# Shaping a minibinder against translation initiation factor IF-3

The target is translation initiation factor IF-3 from Bacteria candidate phyla, or possibly one domain of it.

Target sequence: MKRYTINNFIRVPQVQVIGNKGENLGVLETPVALSKAKEEGLDLILVAEKATPPVAKIIDFKKFLYDEKHKESKGKSKGGGELKEFKLSPRIGEGDIAFRIKRAREFVLEDKNKVKFTVQFKGREVTYPDFGKQKLERVIAELIDITDIDEELKLKGNQMTLTLRPKK

Starting minibinder, 74 residues: SEDEEEDEELLEDLAYLMNMRNFFEEELEEAEAAGGDEDEGGEWTEEDLEWMIEMLEMMIAQAIEMLAERAAAQ

The site joins the target's N-terminal loop, including M1, Y4, I6, N8, F9 and R11, to a helix carrying F61, K62, L65, Y66 and K69. Target D43 contributes from a strand. The binder meets this surface with two helices connected by a loop.

None of these binders has been made or tested: all structures and binding effects are computed predictions. Each mutant is built from and compared with the parent, the best design so far, and every swap is in the binder.

## 1. D39→M

D39→M scores level with the parent. Position 39 lies in the binder's loop, where neither aspartate nor methionine keeps a lasting contact with the target. The new hydrophobic side chain apparently has no partner, and the swap is not kept.

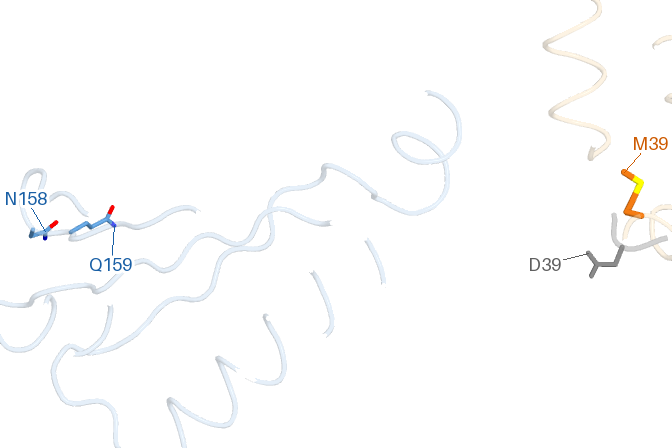
D39→M with target N158 and Q159, showing the old side chain in gray, the new one in orange and target residues in blue. These views use one predicted model apiece and draw its polar contacts as dashes; the discussion ignores those that don't recur across predictions.

## 2. E6→D

With E6→D, the design scores about the same. This helix 1 residue forms a salt bridge with target R11 both before and after the swap. Aspartate is a methylene shorter, but the flexible arginine can probably accommodate either acid. The parent keeps E6.

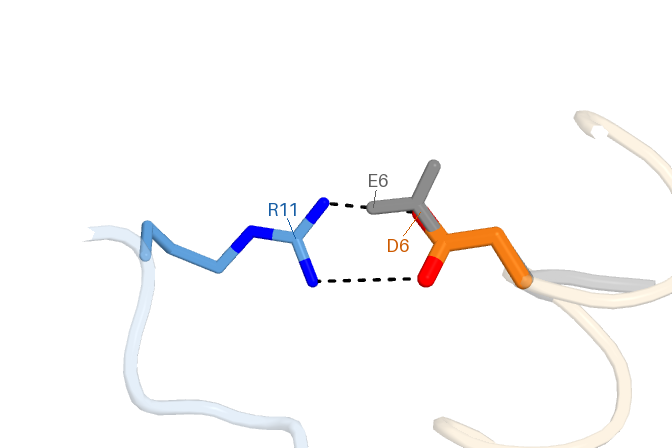
E6→D beside target R11, with the old binder laid onto the new pose.

## 3. L10→V, D13→Y, L14→F and W51→L

Together, L10→V, D13→Y, L14→F and W51→L score far below the parent and are dropped. In the parent's helix 1, L10 and D13 lie against target N8 and F9, D13 hydrogen-bonds to N8, and L14 grazes F9. On helix 2, W51 spans target M1, L65, E68 and K69.

The mutant cannot be placed reliably on the target. Shrinking two side chains while enlarging two others may spoil the fit, but no single swap can be blamed.

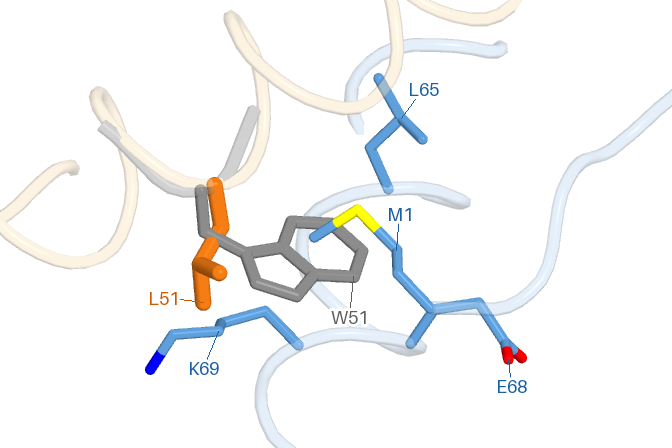
W51→L with target M1, L65, E68 and K69, the mutant laid onto the parent's pose.

## 4. D13→G

D13→G scores on a par with the parent. Glycine gives up the aspartate's hydrogen bonds to target N8 and only brushes N8 and F9. Other contacts rearrange: binder E9 gains a backbone hydrogen bond with target N8 and binder L17 reaches target F9, while some packing elsewhere is lost. These gains may offset the losses, so D13's hydrogen bonds appear dispensable here. The parent is unchanged.

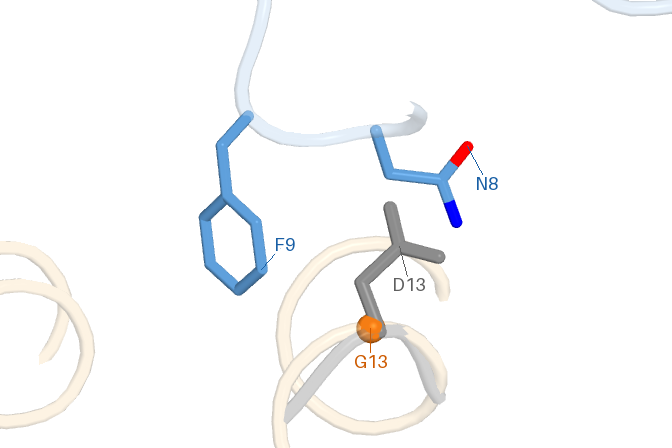
D13→G with target N8 and F9, the old binder laid onto the new pose.

## 5. Y16→M

The Y16→M mutant scores below the parent. The helix 1 tyrosine rests against target I6 and D43 and hydrogen-bonds to D43, whereas the mutant has no dependable pose. Methionine is hydrophobic but lacks both the flat ring and the hydroxyl, which likely suit this partly polar patch. Y16 stays.

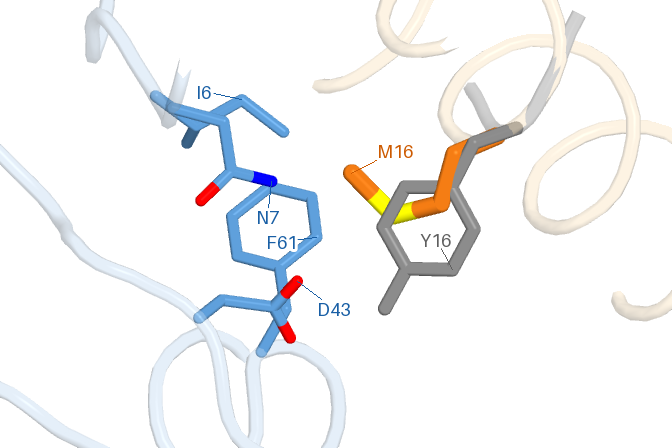
Y16→M with target I6, N7, D43 and F61, the mutant laid onto the parent's pose.

## 6. M59→I

M59→I leaves the score essentially unchanged. From helix 2, methionine reaches target Y4, I6 and F61, while the shorter, branched isoleucine keeps Y4 and F61. Binder E47 also loses its salt bridge to target K69, and binder M52 its contact with target Y66. Covering the aromatic pair may be enough at position 59, but the swap is not adopted.

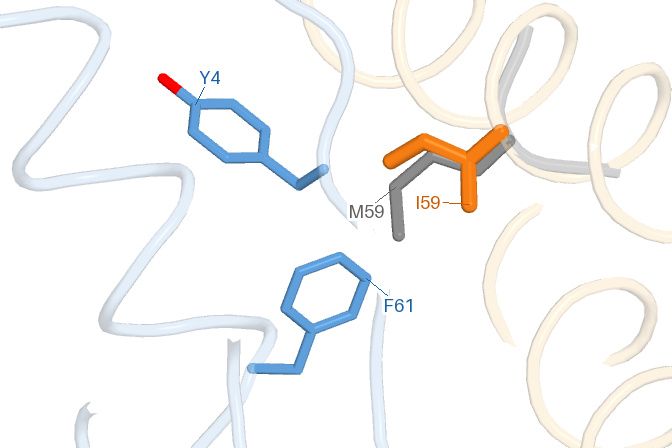
M59→I with target Y4 and F61, the old binder laid onto the new pose.

## 7. M20→T

M20→T scores above the parent and is carried forward. In helix 1, threonine touches the same target residues as methionine, F61 and K62. The difference appears a turn away, where binder Y16 now also meets target F61. One reading is that a compact side chain at position 20 leaves room for the tyrosine to settle against that ring.

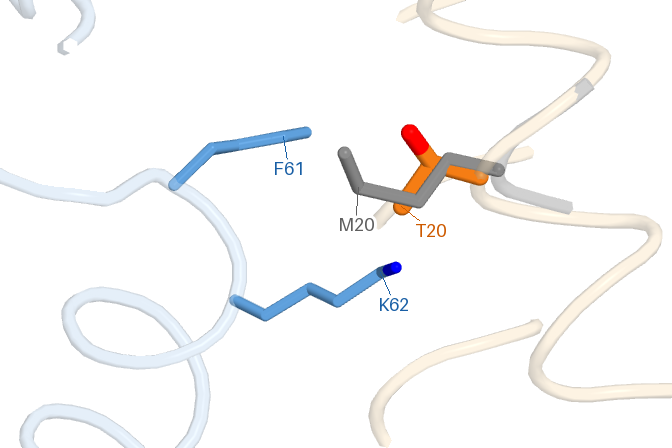
M20→T beside target F61 and K62.

## 8. L17→M, E47→D, L56→K and M58→F

The combination of L17→M, E47→D, L56→K and M58→F falls far below the parent. Before the swaps, binder L17 contacts target I6 and F61, and binder L56 contacts target F61 and L65. Binder E47 pairs with target K69, and binder M58 lies along target M1 and R3.

No reliable pose emerges afterward. Burying a lysine's charge against hydrophobic residues is usually costly, which makes L56→K a plausible cause, though it is not tried alone. The whole set is discarded.

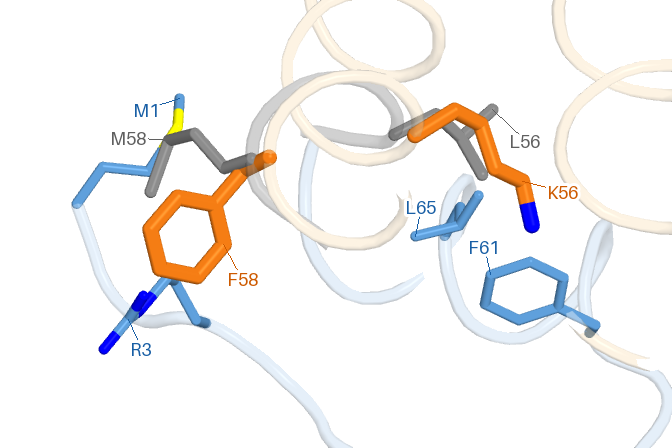
M58→F and L56→K with target M1, R3, F61 and L65, the mutant laid onto the parent's pose.

## 9. F23→V

F23→V puts the design below the parent. The helix 1 phenylalanine leans on target K62, which valine scarcely reaches. Lysine has a long hydrocarbon stem beneath its charge, and a broad ring probably covers it better than a short branch can. F23 is retained.

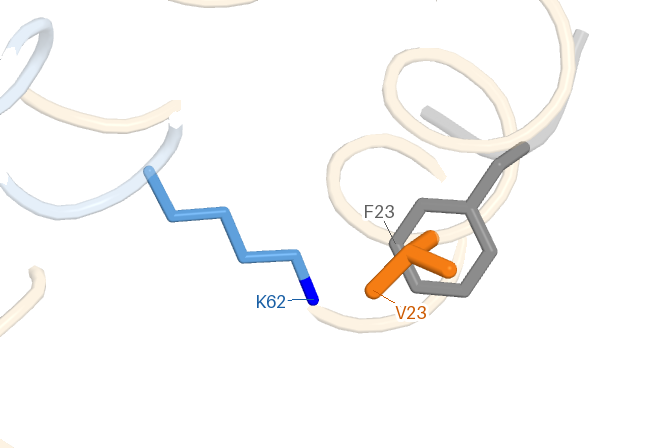
F23→V beside target K62.

## 10. E9→L, E47→D, D48→E and W51→F

A mutant carrying E9→L, E47→D, D48→E and W51→F scores above the parent and replaces it. On helix 1, L9 keeps the contact with target N8. On helix 2, positions 47 and 48 both lose their salt bridges to target K69, and the longer E48 instead lies against target Y66 and H70, hydrogen-bonding to H70. Binder F51 retains target M1, E68 and K69 and trades L65 for E72.

Elsewhere, binder M55 leaves target K2 and gains L65 and E68, while binder E65 forms a salt bridge with target R3. Helix 2 seems to find a better overall fit, but the credit belongs to the swaps as a group.

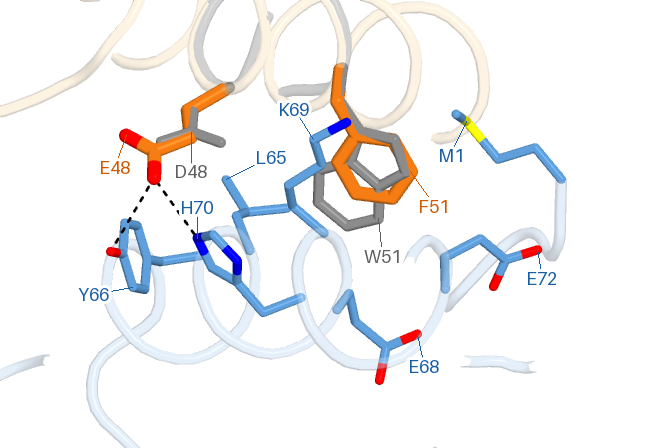
W51→F and D48→E with target M1, L65, Y66, E68, K69, H70 and E72, the old binder laid onto the new pose.

## 11. L10→F

L10→F scores below the parent and is not kept. Both side chains sit on target N8 and F9 from helix 1, and binder Q62 even gains a hydrogen bond to target T5. The contacts do not explain the decline.

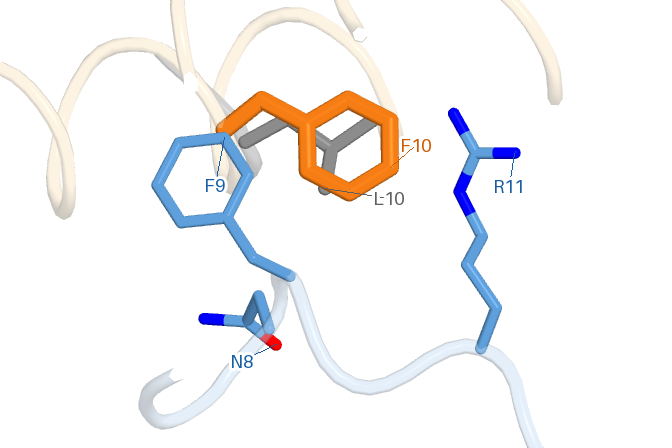
L10→F with target N8, F9 and R11.

## 12. L9→Q, F24→Y, D39→H and G41→F

With L9→Q, F24→Y, D39→H and G41→F, the score lands far below the parent's. In helix 1, Q9 still touches target N8 and Y24 still touches target K62. Loop positions 39 and 41 make no persistent target contact in either design.

However, binder T20 and F23 both lose target K62, while binder E6 regains a salt bridge to target R11. Disturbed packing around K62 may contribute to the fall, although the responsible swap is unknown. None is kept.

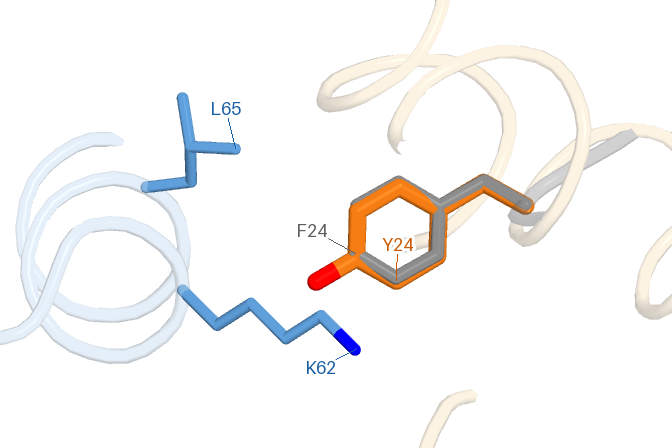
F24→Y with target K62 and L65, the old binder laid onto the new pose.

## 13. E38→G

E38→G scores much like the parent. The loop glutamate only skims target K87, and glycine has no stable contact. Such a marginal encounter probably contributes little, even between opposite charges. The parent keeps E38.

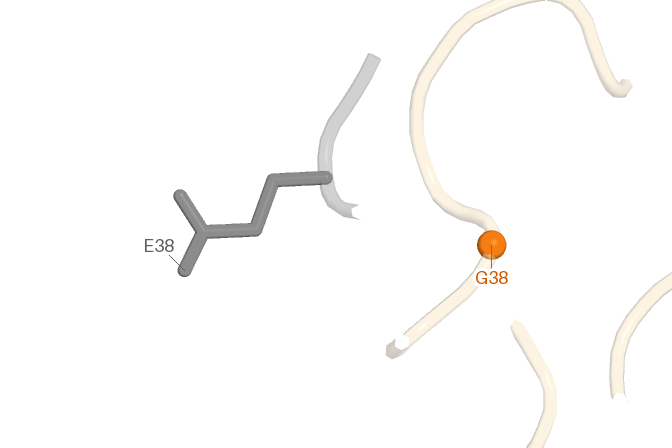
E38→G, the old binder laid onto the new pose, with no target residue close enough to draw.

## 14. W44→Y

W44→Y lifts the score above the parent's, making this mutant the new parent. Either aromatic side chain reaches from the binder's loop to target Y66. The smaller ring and its hydroxyl may suit this spot better, but the unchanged contact does not establish why.

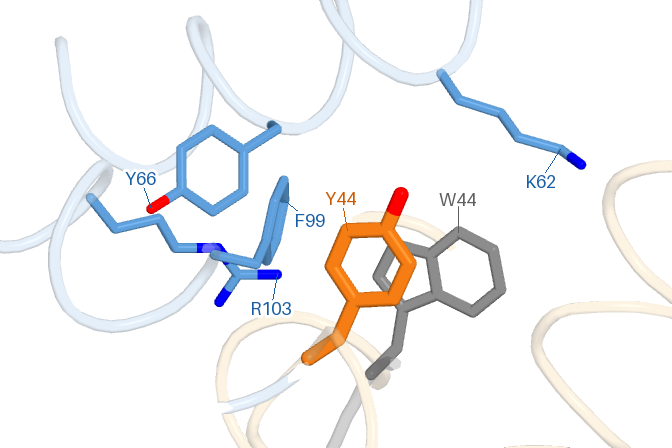
W44→Y with target K62, Y66, F99 and R103.

## 15. E48→Y

The E48→Y swap scores far below the parent. The helix 2 glutamate fits against target Y66 and H70 and hydrogen-bonds to H70; with tyrosine, the binder's placement becomes uncertain. Both aspartate and glutamate have found polar partners from this position, so a bulky, neutral ring may be a mismatch in size, charge or both. E48 remains.

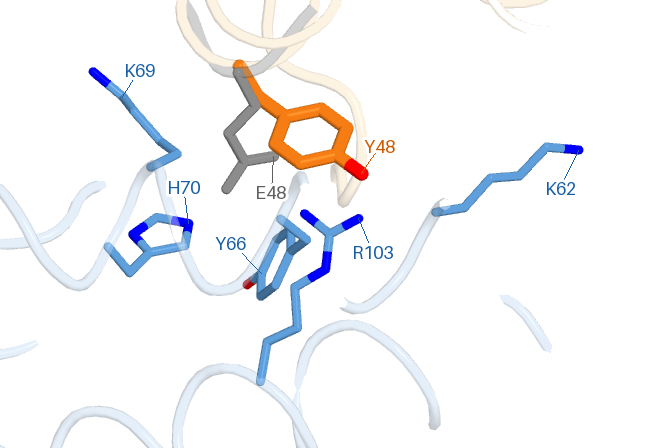
E48→Y with target K62, Y66, K69, H70 and R103, the mutant laid onto the parent's pose.

## 16. L17→W

L17→W drops the design far below the parent and is rejected. The helix 1 leucine nestles against target I6 and F61, while the tryptophan mutant yields no trustworthy pose. Both residues are hydrophobic, so crowding by the much larger indole ring is a likely explanation.

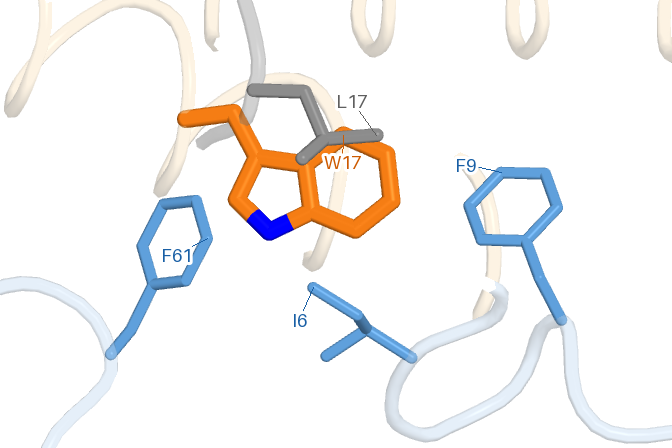
L17→W with target I6, F9 and F61.

## 17. M66→V

M66→V scores roughly even with the parent. Late in helix 2, methionine touches target F9 and R11, whereas valine keeps only F9. Binder L67 also loses its contact with target F9. This end of the interface appears to tolerate less coverage, and the parent stands.

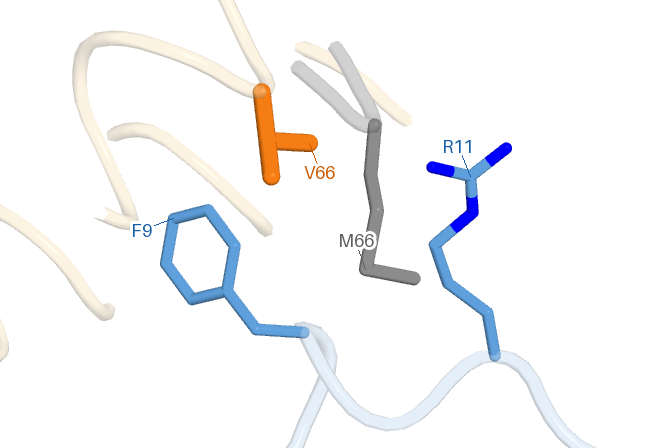
M66→V with target F9 and R11.

## 18. Y16→A

With Y16→A, the mutant scores below the parent. Tyrosine's contacts with target I6, D43 and F61 disappear, including the hydrogen bond to D43, and the binder shifts its pose. Together with the methionine result, this suggests that Y16 helps position helix 1, though neither mutant separates the ring's role from the hydroxyl's. Y16 is kept.

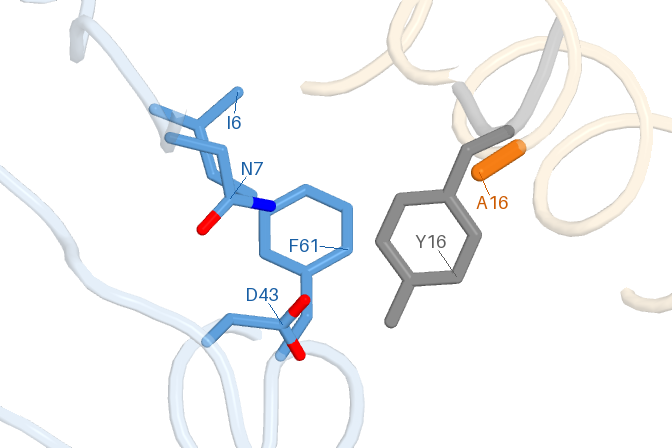
Y16→A with target I6, N7, D43 and F61.

## The final design

The best design is mutant 14, which scores far above the start and has a confidently predicted interface. It carries E9→L, M20→T, W44→Y, E47→D, D48→E and W51→F.

Final sequence: SEDEEEDELLLEDLAYLMNTRNFFEEELEEAEAAGGDEDEGGEYTEDELEFMIEMLEMMIAQAIEMLAERAAAQ

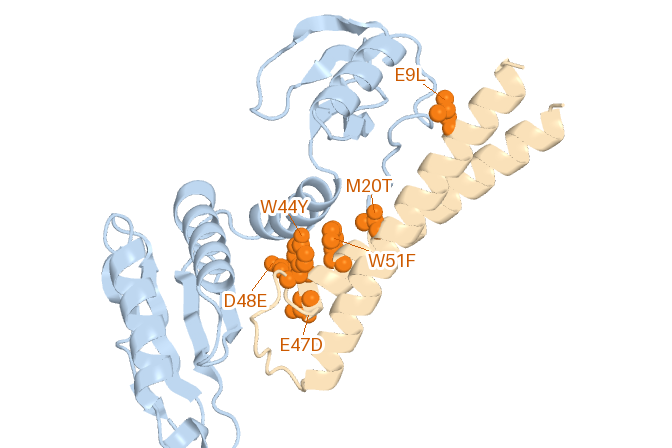
The final complex, with the target in pale blue, the binder in pale orange and side chains that differ from the start as orange spheres.

## What this target wants from a binder

The predictions favor closely fitted coverage of target I6, F61 and L65. On the binder, that means tyrosine at 16, which also hydrogen-bonds to target D43, leucine at 17 and compact threonine at 20. Hydrophobic L56 and either methionine or isoleucine at 59 complete the patch. Binder F23 and F24 cover target K62, and leucine is preferred to phenylalanine at binder position 10.

Farther along the target helix, the predictions favor binder Y44 against target Y66, binder E48 beside target H70, and binder F51 across target M1, E68 and K69. The gain with E48 and F51 is seen only as part of a group.

The changes to avoid are large rings at binder positions 10, 17 and 48, loss of the rings at 16 and 23, and probably a charge at 56. The single swaps tried at 6, 13, 38, 39, 59 and 66 make little difference to predicted binding.